# Notebook: a two-helix minibinder against a sea bream CARD domain-containing protein

## Starting point

The target is a CARD domain-containing protein from the gilthead sea bream, *Sparus aurata*. CARD domains are helical modules that typically mediate protein–protein interactions.

Target sequence: MFTNNRCYSNSSCIFVSLGTPTNIYLLLYSDEHFVDKHQSDLIKRVSNIQPILDELLRQNVIQQESYDKIKTLPTAGEKIRELISGPLKSSGVQGKDIFYEILIENEPRLIQDLKRMDAEVSKSWLHKSL

The binder is a 79-residue minibinder.

Starting binder sequence: NPPPPSASEFLSEEERREIIIRRLIIALMQLEEAIDYLTYIIARLRRNGESTHYYREILKSLRRAKRHVIAILLALANQ

Here is the predicted structure of the unmutated complex.
Amino acid sequence: MFTNNRCYSNSSCIFVSLGTPTNIYLLLYSDEHFVDKHQSDLIKRVSNIQPILDELLRQNVIQQESYDKIKTLPTAGEKIRELISGPLKSSGVQGKDIFYEILIENEPRLIQDLKRMDAEVSKSWLHKSL
Amino acid sequence: NPPPPSASEFLSEEERREIIIRRLIIALMQLEEAIDYLTYIIARLRRNGESTHYYREILKSLRRAKRHVIAILLALANQ
Repeated sequence: MFTNNRCYSNSSCIFVSLGTPTNIYLLLYSDEHFVDKHQSDLIKRVSNIQPILDELLRQNVIQQESYDKIKTLPTAGEKIRELISGPLKSSGVQGKDIFYEILIENEPRLIQDLKRMDAEVSKSWLHKSL
Repeated sequence: NPPPPSASEFLSEEERREIIIRRLIIALMQLEEAIDYLTYIIARLRRNGESTHYYREILKSLRRAKRHVIAILLALANQ
């Protein structure tokens, strides 16, 4: 049993150790797929969604019905939210991997920033463990 | 930090456990870096229409190793 500390939401996350190491939280976070752990940031920051949807359809990650439904949503954020919670969840790791690869091609700076955040979390974790 | 002077004959169980934990955290970070590099290679191959199959098999192996390292760390954290 562990005591959860304050959850982080950006690069300035704060950790408090209270007898149960925060390492359990960080390990569980480290075990998540990139798409899942960064879902909120993807919803907020992905802007060029149409090429991403087109490629997901071409790669058979999503079906025509899902593609058509998602296209009707009014904002990129709503489209990404529906994509992640619906067809990507159903497609599992393979579909999420392809989505991540498409994001690398279409949103390279966003992906670079999010990976920098991951590296800072891991670096902070190692520093405290030493 | 240098090792303790004159008292270096042996480490306590807690000190040994702490060393193992630190080395496994480093291994985990190195697995993450390898997975990242591999994923960028896969994305480039996909864009070029080249086969990704061999690289995806390596990715699966690296992820499996990462999950084992995480499982060991979780077991040690519960002691």

Every structure here is a computed model, and every change in binding is a prediction, not a measurement.

In the starting model, two binder helices lie against the target. Early in helix 1, Ile25, Ile26, Leu28 and Met29 sit on a greasy patch formed by target Trp125 and Leu126. Further along, Thr39, Tyr40 and Ala43 meet target Tyr100 and Ile104, while Arg46 and Arg47 face target Glu101 and Glu105. In helix 2, Ile70, Leu73 and Leu74 cover target Leu27, and Arg56, Arg63 and Arg67 pair with target Glu101, Asp97 and Asp31. Binder Glu32 and Lys66 both hydrogen-bond at target Ser30. This design is the first baseline.

## 1. Arginine 67 to lysine

The mutant carries arginine 67 to lysine, in helix 2, and the substitution is predicted to be neutral. The baseline stays. Arg67 forms a salt bridge with target Asp31, and Lys67 forms one too. Both side chains are long and positively charged, which probably explains why the exchange costs nothing noticeable.

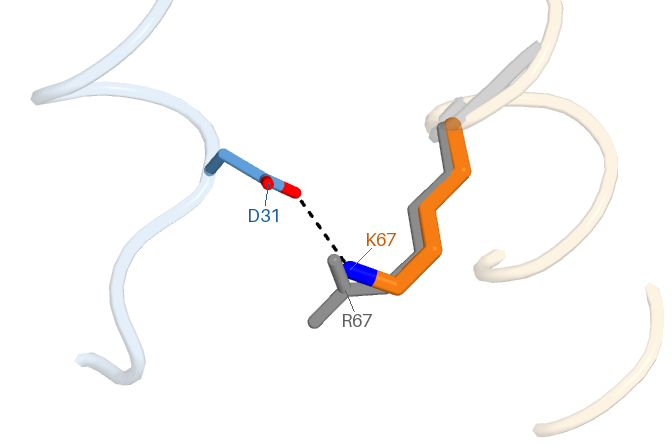
Close-up of arginine 67 to lysine, with the old side chain in gray, the new one in orange and target Asp31 in blue. Here and below, any dashes link polar atoms that lie close in one sampled model; the text goes by what most predictions agree on, which may be fewer bonds.

## 2. Glutamate 32 to aspartate

Glutamate 32 to aspartate, in helix 1, is predicted to be neutral, so the baseline is unchanged. Glu32 hydrogen-bonds to target Ser30; Asp32 keeps the negative charge but is only loosely in touch with that serine. The shorter side chain likely accounts for the weaker contact. Since predicted affinity holds, this hydrogen bond seems to contribute little by itself.

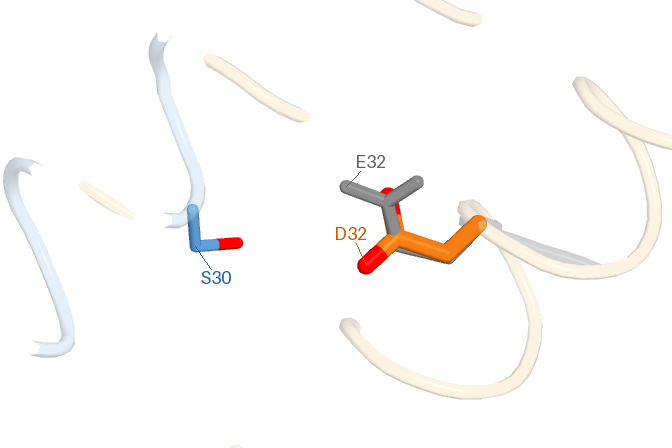
Close-up of glutamate 32 to aspartate beside target Ser30.

## 3. Alanine 77 to methionine

This mutant takes alanine 77 to methionine, near the end of helix 2. The substitution is predicted to be neutral and is not carried forward. Ala77 has no lasting contact with the target, whereas the longer Met77 reaches target Asn23. Asn23 is polar, so a greasy side chain probably gains little from lying against it.

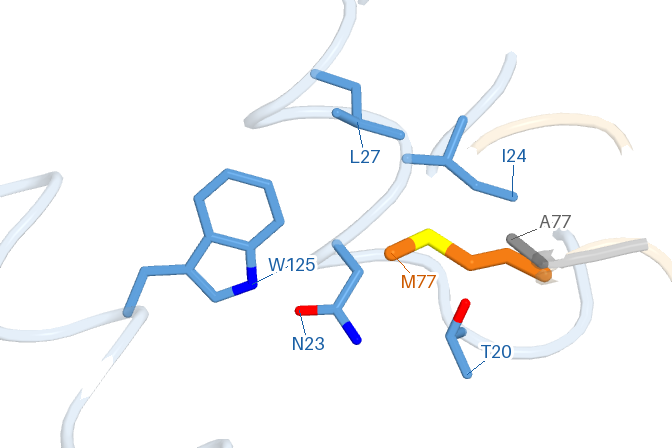
Close-up of alanine 77 to methionine, with target Thr20, Asn23, Ile24, Leu27 and Trp125 drawn.

## 4. Arginine 63 to tyrosine

Arginine 63 to tyrosine, in helix 2, is predicted to be strongly deleterious, and the baseline stands. Arg63 makes a salt bridge with target Asp97. Tyrosine has no positive charge to replace it, a likely part of the loss. The model does not settle on a trustworthy placement for this mutant, so its new contacts cannot be read.

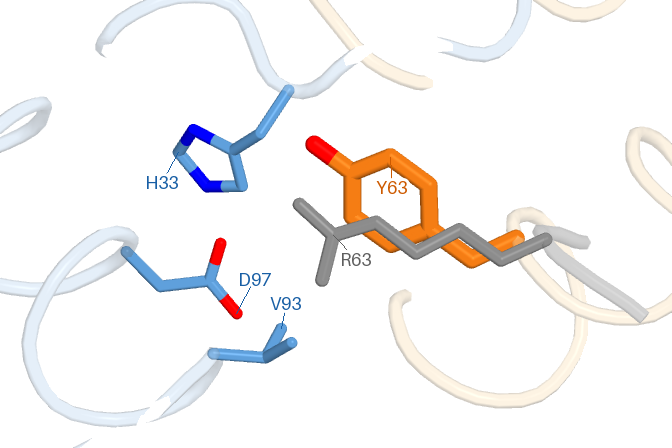
Close-up of arginine 63 to tyrosine, with target His33, Val93 and Asp97 drawn.

## 5. Arginine 22 to tyrosine

With arginine 22 to tyrosine, near the start of helix 1, predicted affinity is essentially unchanged. The baseline remains as it was. Arg22 hydrogen-bonds to the backbone of target Ser129 and lies against Ser129 and Leu130. Tyr22 gives those up and rests on target Leu126 instead, while binder Ile70 picks up a contact with target Ser30. An aromatic ring suits a greasy leucine, which may offset the lost hydrogen bond.

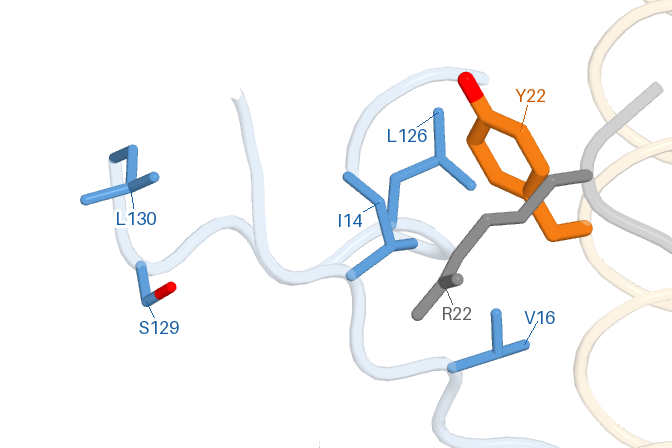
Close-up of arginine 22 to tyrosine, with target Ile14, Val16, Leu126, Ser129 and Leu130 drawn.

## 6. Lysine 66 to leucine

Lysine 66 to leucine, in helix 2, is predicted to be strongly deleterious and is dropped. The Lys66 side chain hydrogen-bonds to the backbone of target Ser30; Leu66 keeps only a marginal contact there. Leucine's side chain cannot form hydrogen bonds, so the lost bond is a plausible cause of the fall in predicted affinity.

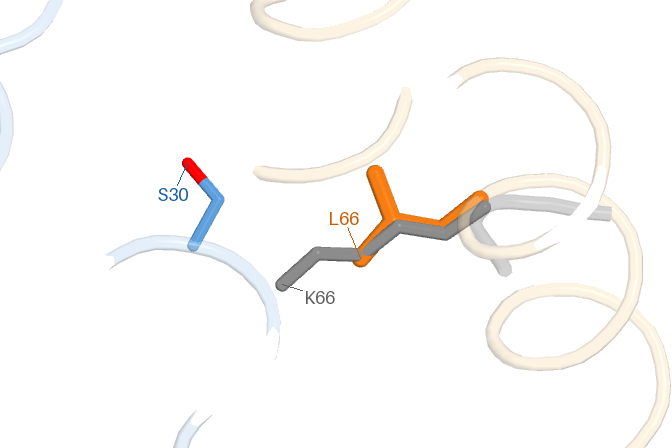
Close-up of lysine 66 to leucine beside target Ser30.

## 7. Arginine 44 to aspartate

In this mutant arginine 44 becomes aspartate, in the later part of helix 1. Predicted affinity decreases plainly, and the baseline is kept. Arg44 is only a loose neighbour of target Glu105, and Asp44 has no lasting contact at all. Binder Met29 gains target Lys123, without rescuing the prediction. Placing a negative charge near an acidic stretch of the target is probably unfavorable even without direct contact.

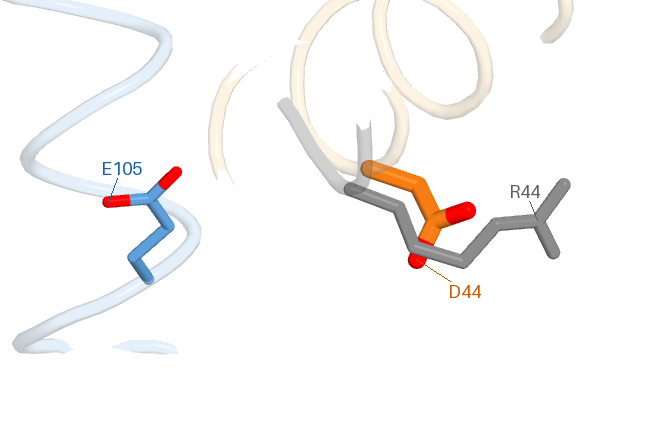
Close-up of arginine 44 to aspartate beside target Glu105.

## 8. Alanine 43 to isoleucine

Alanine 43 to isoleucine, on the target-facing side of helix 1, is predicted to be neutral; the baseline does not change. Ala43 touches target Glu101 and Ile104, and the bulkier Ile43 adds Glu105. Elsewhere, binder Ile70 gains target Ser30 while binder Ile42 loses Glu101. The extra greasy surface meets an acidic residue, which may be why more contact brings no predicted gain.

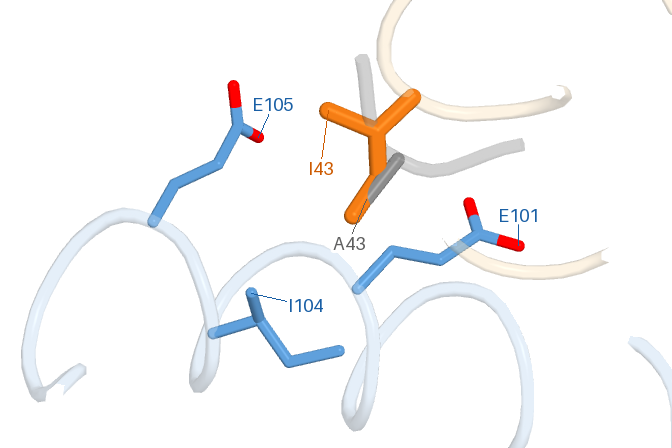
Close-up of alanine 43 to isoleucine, with target Glu101, Ile104 and Glu105 drawn.

## 9. Arginine 63 to phenylalanine

Position 63 in helix 2 returns, now as arginine 63 to phenylalanine. The substitution is predicted to be strongly deleterious, and the baseline holds. The salt bridge from Arg63 to target Asp97 disappears; Phe63 lies against Asp97 and Tyr100 instead.

The whole binder also shifts. Thr39 gains a hydrogen bond to target Tyr100 and a contact with Ile104, which Ile42 also reaches, but Arg22 loses Leu130, Ile25 loses Trp125 and Ile26 loses Leu126. As with tyrosine here, an uncharged ring cannot replace the positive charge facing Asp97, which likely matters, though the shift blurs the cause.

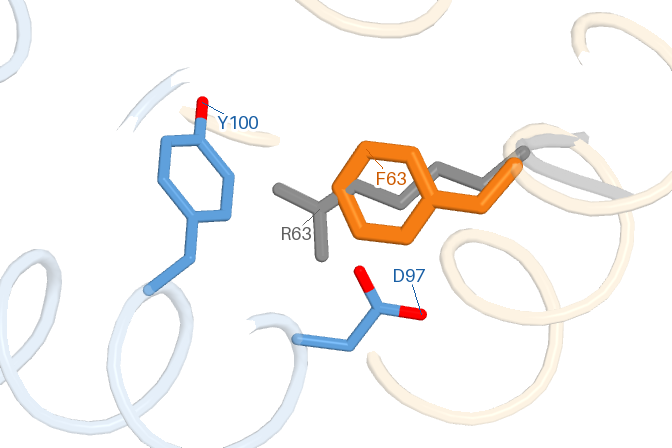
Close-up of arginine 63 to phenylalanine, with the old binder laid onto the new pose and target Asp97 and Tyr100 drawn.

## 10. Arginine 47 to aspartate

Arginine 47 to aspartate, towards the end of helix 1, is predicted to be deleterious, by a plain margin, and is not kept. Arg47 lies against target Glu105 and forms a salt bridge with it. Asp47 still touches Glu105, but now two negative charges sit close together. Repulsion in place of attraction is the likely reason.

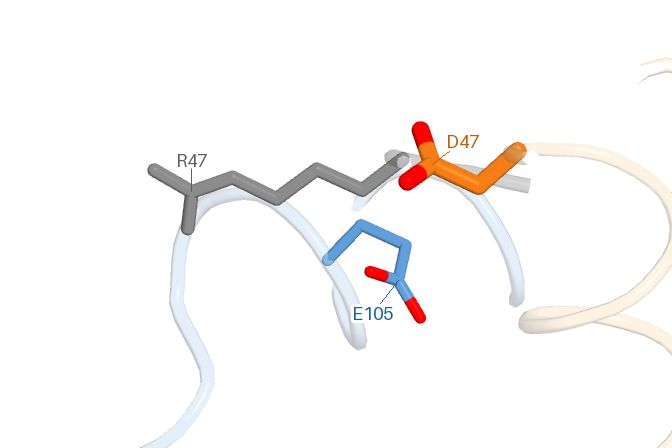
Close-up of arginine 47 to aspartate beside target Glu105.

## 11. Isoleucine 25 to lysine

Isoleucine 25 to lysine, early in helix 1, is predicted to be beneficial, and this mutant becomes the new baseline. Ile25 lies against target Trp125 and Leu126. Lys25 keeps both contacts, adds Leu130, and its side chain hydrogen-bonds to the backbone of Trp125 and Lys128.

Nearby, binder Ile21 gains target Leu130, Met29 gains Lys123, and Arg22 trades Leu130 for Leu126. Lysine probably works here because its long carbon chain can stay on the greasy patch while its charged end finds polar backbone.

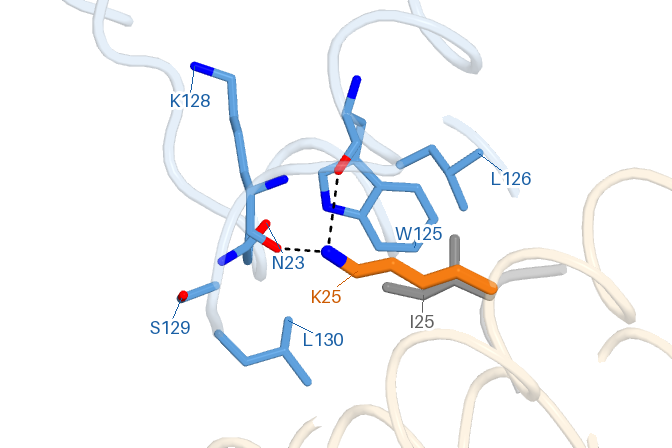
Close-up of isoleucine 25 to lysine, with target Asn23, Trp125, Leu126, Lys128, Ser129 and Leu130 drawn.

## 12. Leucine 28 to isoleucine

Built on the Lys25 baseline, the next mutant has leucine 28 to isoleucine, in helix 1. It is predicted to be neutral, and the baseline stays. Leu28 rests on target Trp125, and so does Ile28; binder Leu73 also comes into contact with that tryptophan. The two side chains are similar in size and equally greasy, consistent with a swap that changes little.

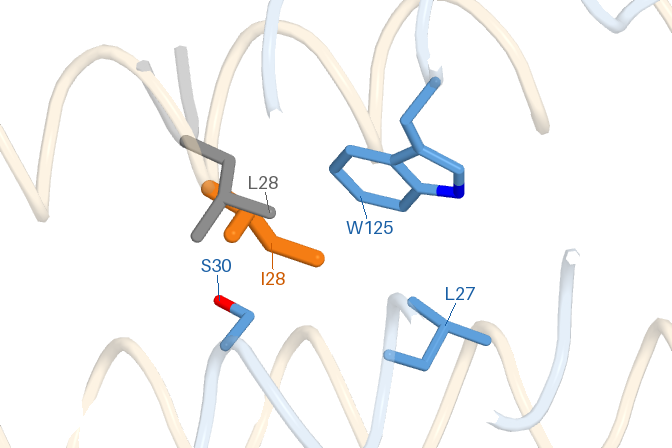
Close-up of leucine 28 to isoleucine, with target Leu27, Ser30 and Trp125 drawn.

## 13. Arginine 56 to tyrosine

Arginine 56 to tyrosine, at the start of helix 2, is predicted to be strongly deleterious. The baseline is retained. Arg56 forms a salt bridge with target Glu101. Tyr56 turns to other residues, touching target Gln94 and Asp97 and hydrogen-bonding to Asp97.

Binder Asp36 gains a hydrogen bond to target Tyr100, but Met29 loses Lys123, Tyr40 loses Ile104 and Ile42 loses Glu101. The new hydrogen bond evidently does not make up for the rest, and the lost charge pairing is a likely contributor.

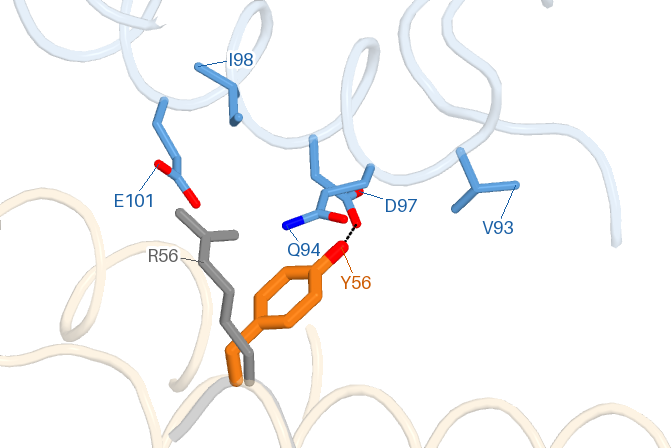
Close-up of arginine 56 to tyrosine, with target Val93, Gln94, Asp97, Ile98 and Glu101 drawn.

## 14. Tyrosine 40 to aspartate

For tyrosine 40 to aspartate, in the middle of helix 1, the prediction is neutral, and the baseline goes on unchanged. Tyr40 lies against target Ile104. Asp40 gives up that greasy contact and forms a salt bridge with target Lys115, while binder Arg22 gains Leu130. One kind of contact seems to pay for the other: opposite charges attract, but aspartate offers no greasy surface to Ile104.

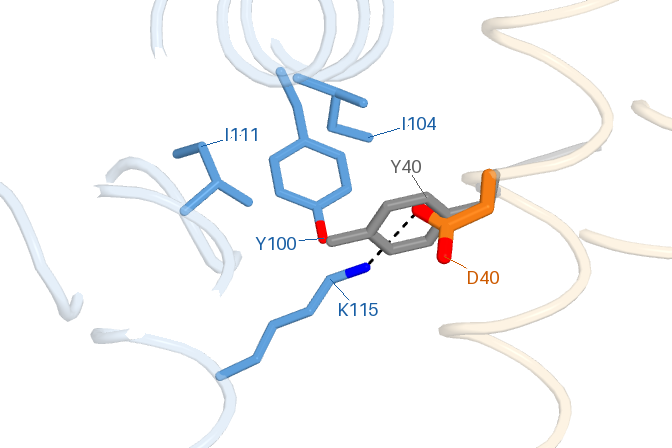
Close-up of tyrosine 40 to aspartate, with target Tyr100, Ile104, Ile111 and Lys115 drawn.

## 15. Leucine 74 to arginine

Leucine 74 to arginine, in helix 2, is predicted to be strongly deleterious, so the baseline stands. Leu74 sits on target Ile24 and Leu27. Arg74 leaves both and only grazes target Tyr29. Further off, Arg22 and Lys25 lose Leu126, and Lys25 loses its hydrogen bond to the backbone of Lys128. A charged side chain is a poor match for a greasy pocket, the probable root of the drop.

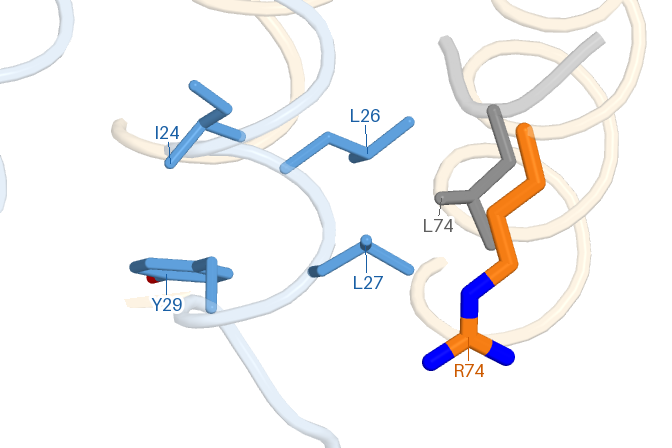
Close-up of leucine 74 to arginine, with target Ile24, Leu26, Leu27 and Tyr29 drawn.

## 16. Arginine 22 to phenylalanine

Arginine 22 to phenylalanine, near the start of helix 1, is predicted to be neutral and is not adopted. In the current baseline Arg22 lies against target Leu126 and hydrogen-bonds to His127. Phe22 keeps Leu126 and loses the hydrogen bond. As with tyrosine at this position, greasy contact from the ring may compensate for lost polar contact.

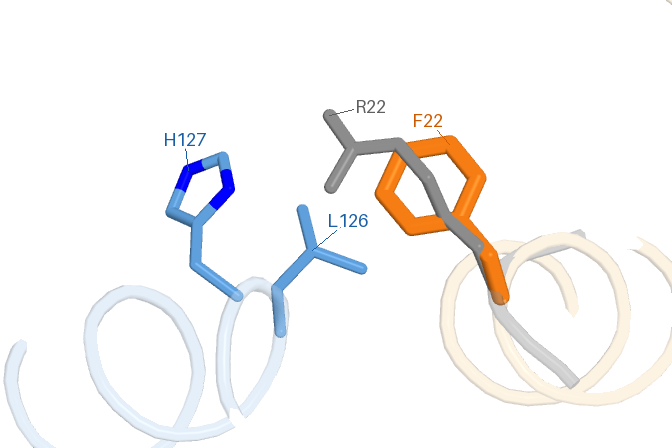
Close-up of arginine 22 to phenylalanine, with target Leu126 and His127 drawn.

## 17. Arginine 46 to serine

With arginine 46 to serine, late in helix 1, predicted affinity decreases plainly, and the baseline is kept. Arg46 lies against target Gln59 and forms a salt bridge with Glu101. Ser46 is left with a faint contact to Gln59, and binder Arg22 loses Leu126. Serine is short and uncharged, so losing the salt bridge is the likely cost.

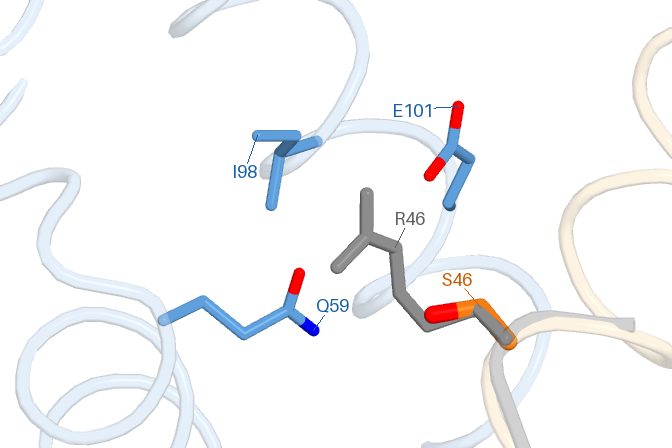
Close-up of arginine 46 to serine, with target Gln59, Ile98 and Glu101 drawn.

## 18. Arginine 46 to lysine

The same position is now tried as arginine 46 to lysine. This mutant is predicted to be strongly deleterious, a larger drop than with serine, and the baseline remains. Yet Lys46 keeps the salt bridge with target Glu101 and hydrogen-bonds to Gln59. The only loss recorded elsewhere is Arg22 against Leu126, which the serine mutant shares. The contacts do not explain this result.

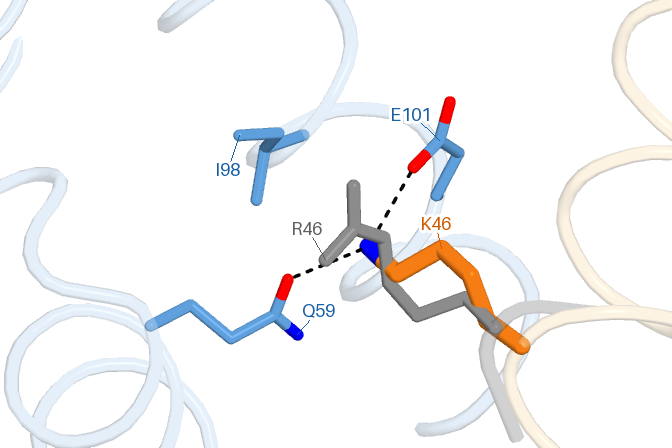
Close-up of arginine 46 to lysine, with target Gln59, Ile98 and Glu101 drawn.

## 19. Threonine 39 to phenylalanine

Threonine 39 to phenylalanine, in the middle of helix 1, is predicted to be beneficial, and the mutant replaces the baseline. Thr39 touches only target Tyr100. Phe39 keeps that contact and extends to Asp97 and Glu101, while binder Ala43 gains Glu105 and Arg22 loses Leu126. The larger aromatic side chain probably makes better use of the surface around Tyr100.

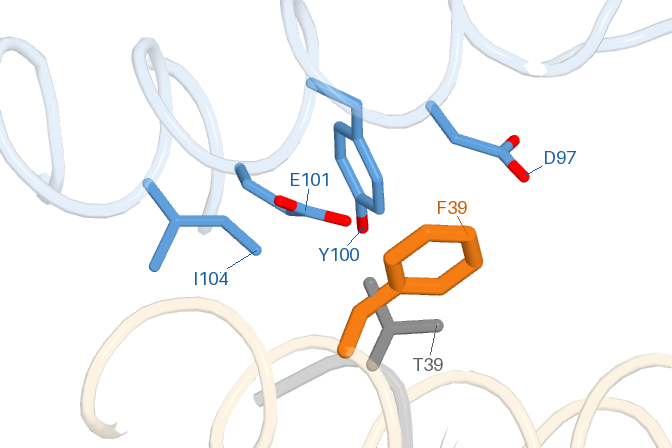
Close-up of threonine 39 to phenylalanine, with target Asp97, Tyr100, Glu101 and Ile104 drawn.

## The final design

The best design is the last baseline, the starting sequence with isoleucine 25 to lysine and threonine 39 to phenylalanine. It is predicted to bind better than the start, and its modelled interface is confident.

Final binder sequence: NPPPPSASEFLSEEERREIIIRRLKIALMQLEEAIDYLFYIIARLRRNGESTHYYREILKSLRRAKRHVIAILLALANQ

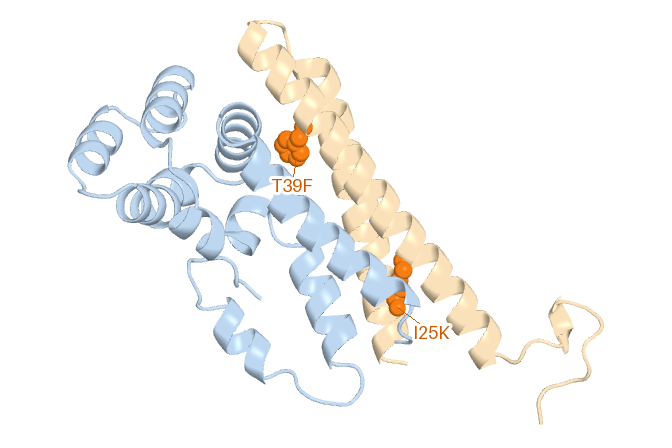
The whole final complex, with the target in pale blue, the binder in pale orange, and the side chains that differ from the start, Lys25 and Phe39, as orange spheres.

## What this target wants from a binder

The predictions favor a binder that matches two features of the target: a greasy surface and a cluster of acidic residues.

Against the acidic cluster, they favor keeping positive charge. Arg63 faces Asp97, and both aromatic replacements are strongly deleterious; Arg56 faces Glu101, and tyrosine fails there too. Arg47 should not become aspartate opposite Glu105, nor should Arg44 nearby. Position 46 favors arginine specifically, since serine and even lysine are predicted to be worse, for reasons the contacts leave open. At position 67, lysine serves as well as arginine opposite Asp31.

On the greasy surface, Leu74 should stay greasy over Ile24 and Leu27; arginine is a poor choice. Position 28 accepts leucine or isoleucine against Trp125. Position 39 favors a large aromatic side chain beside Tyr100. Position 25 favors lysine, which combines greasy contact with hydrogen bonds to exposed backbone. Lys66 should keep its ability to hydrogen-bond to the backbone of Ser30, because leucine there is strongly deleterious.

Other positions look forgiving to the substitutions tried: 22 takes tyrosine or phenylalanine, 32 aspartate, 40 aspartate, 43 isoleucine and 77 methionine. Ile26, Met29 and Asp36 also touch the target, but their importance is untested.

The broad warning is that added contact is not the same as predicted gain. What the predictions penalize most consistently is removing positive charge near Asp97, Glu101 and Glu105, and what they reward is a side chain that adds suitable contacts while keeping the old ones.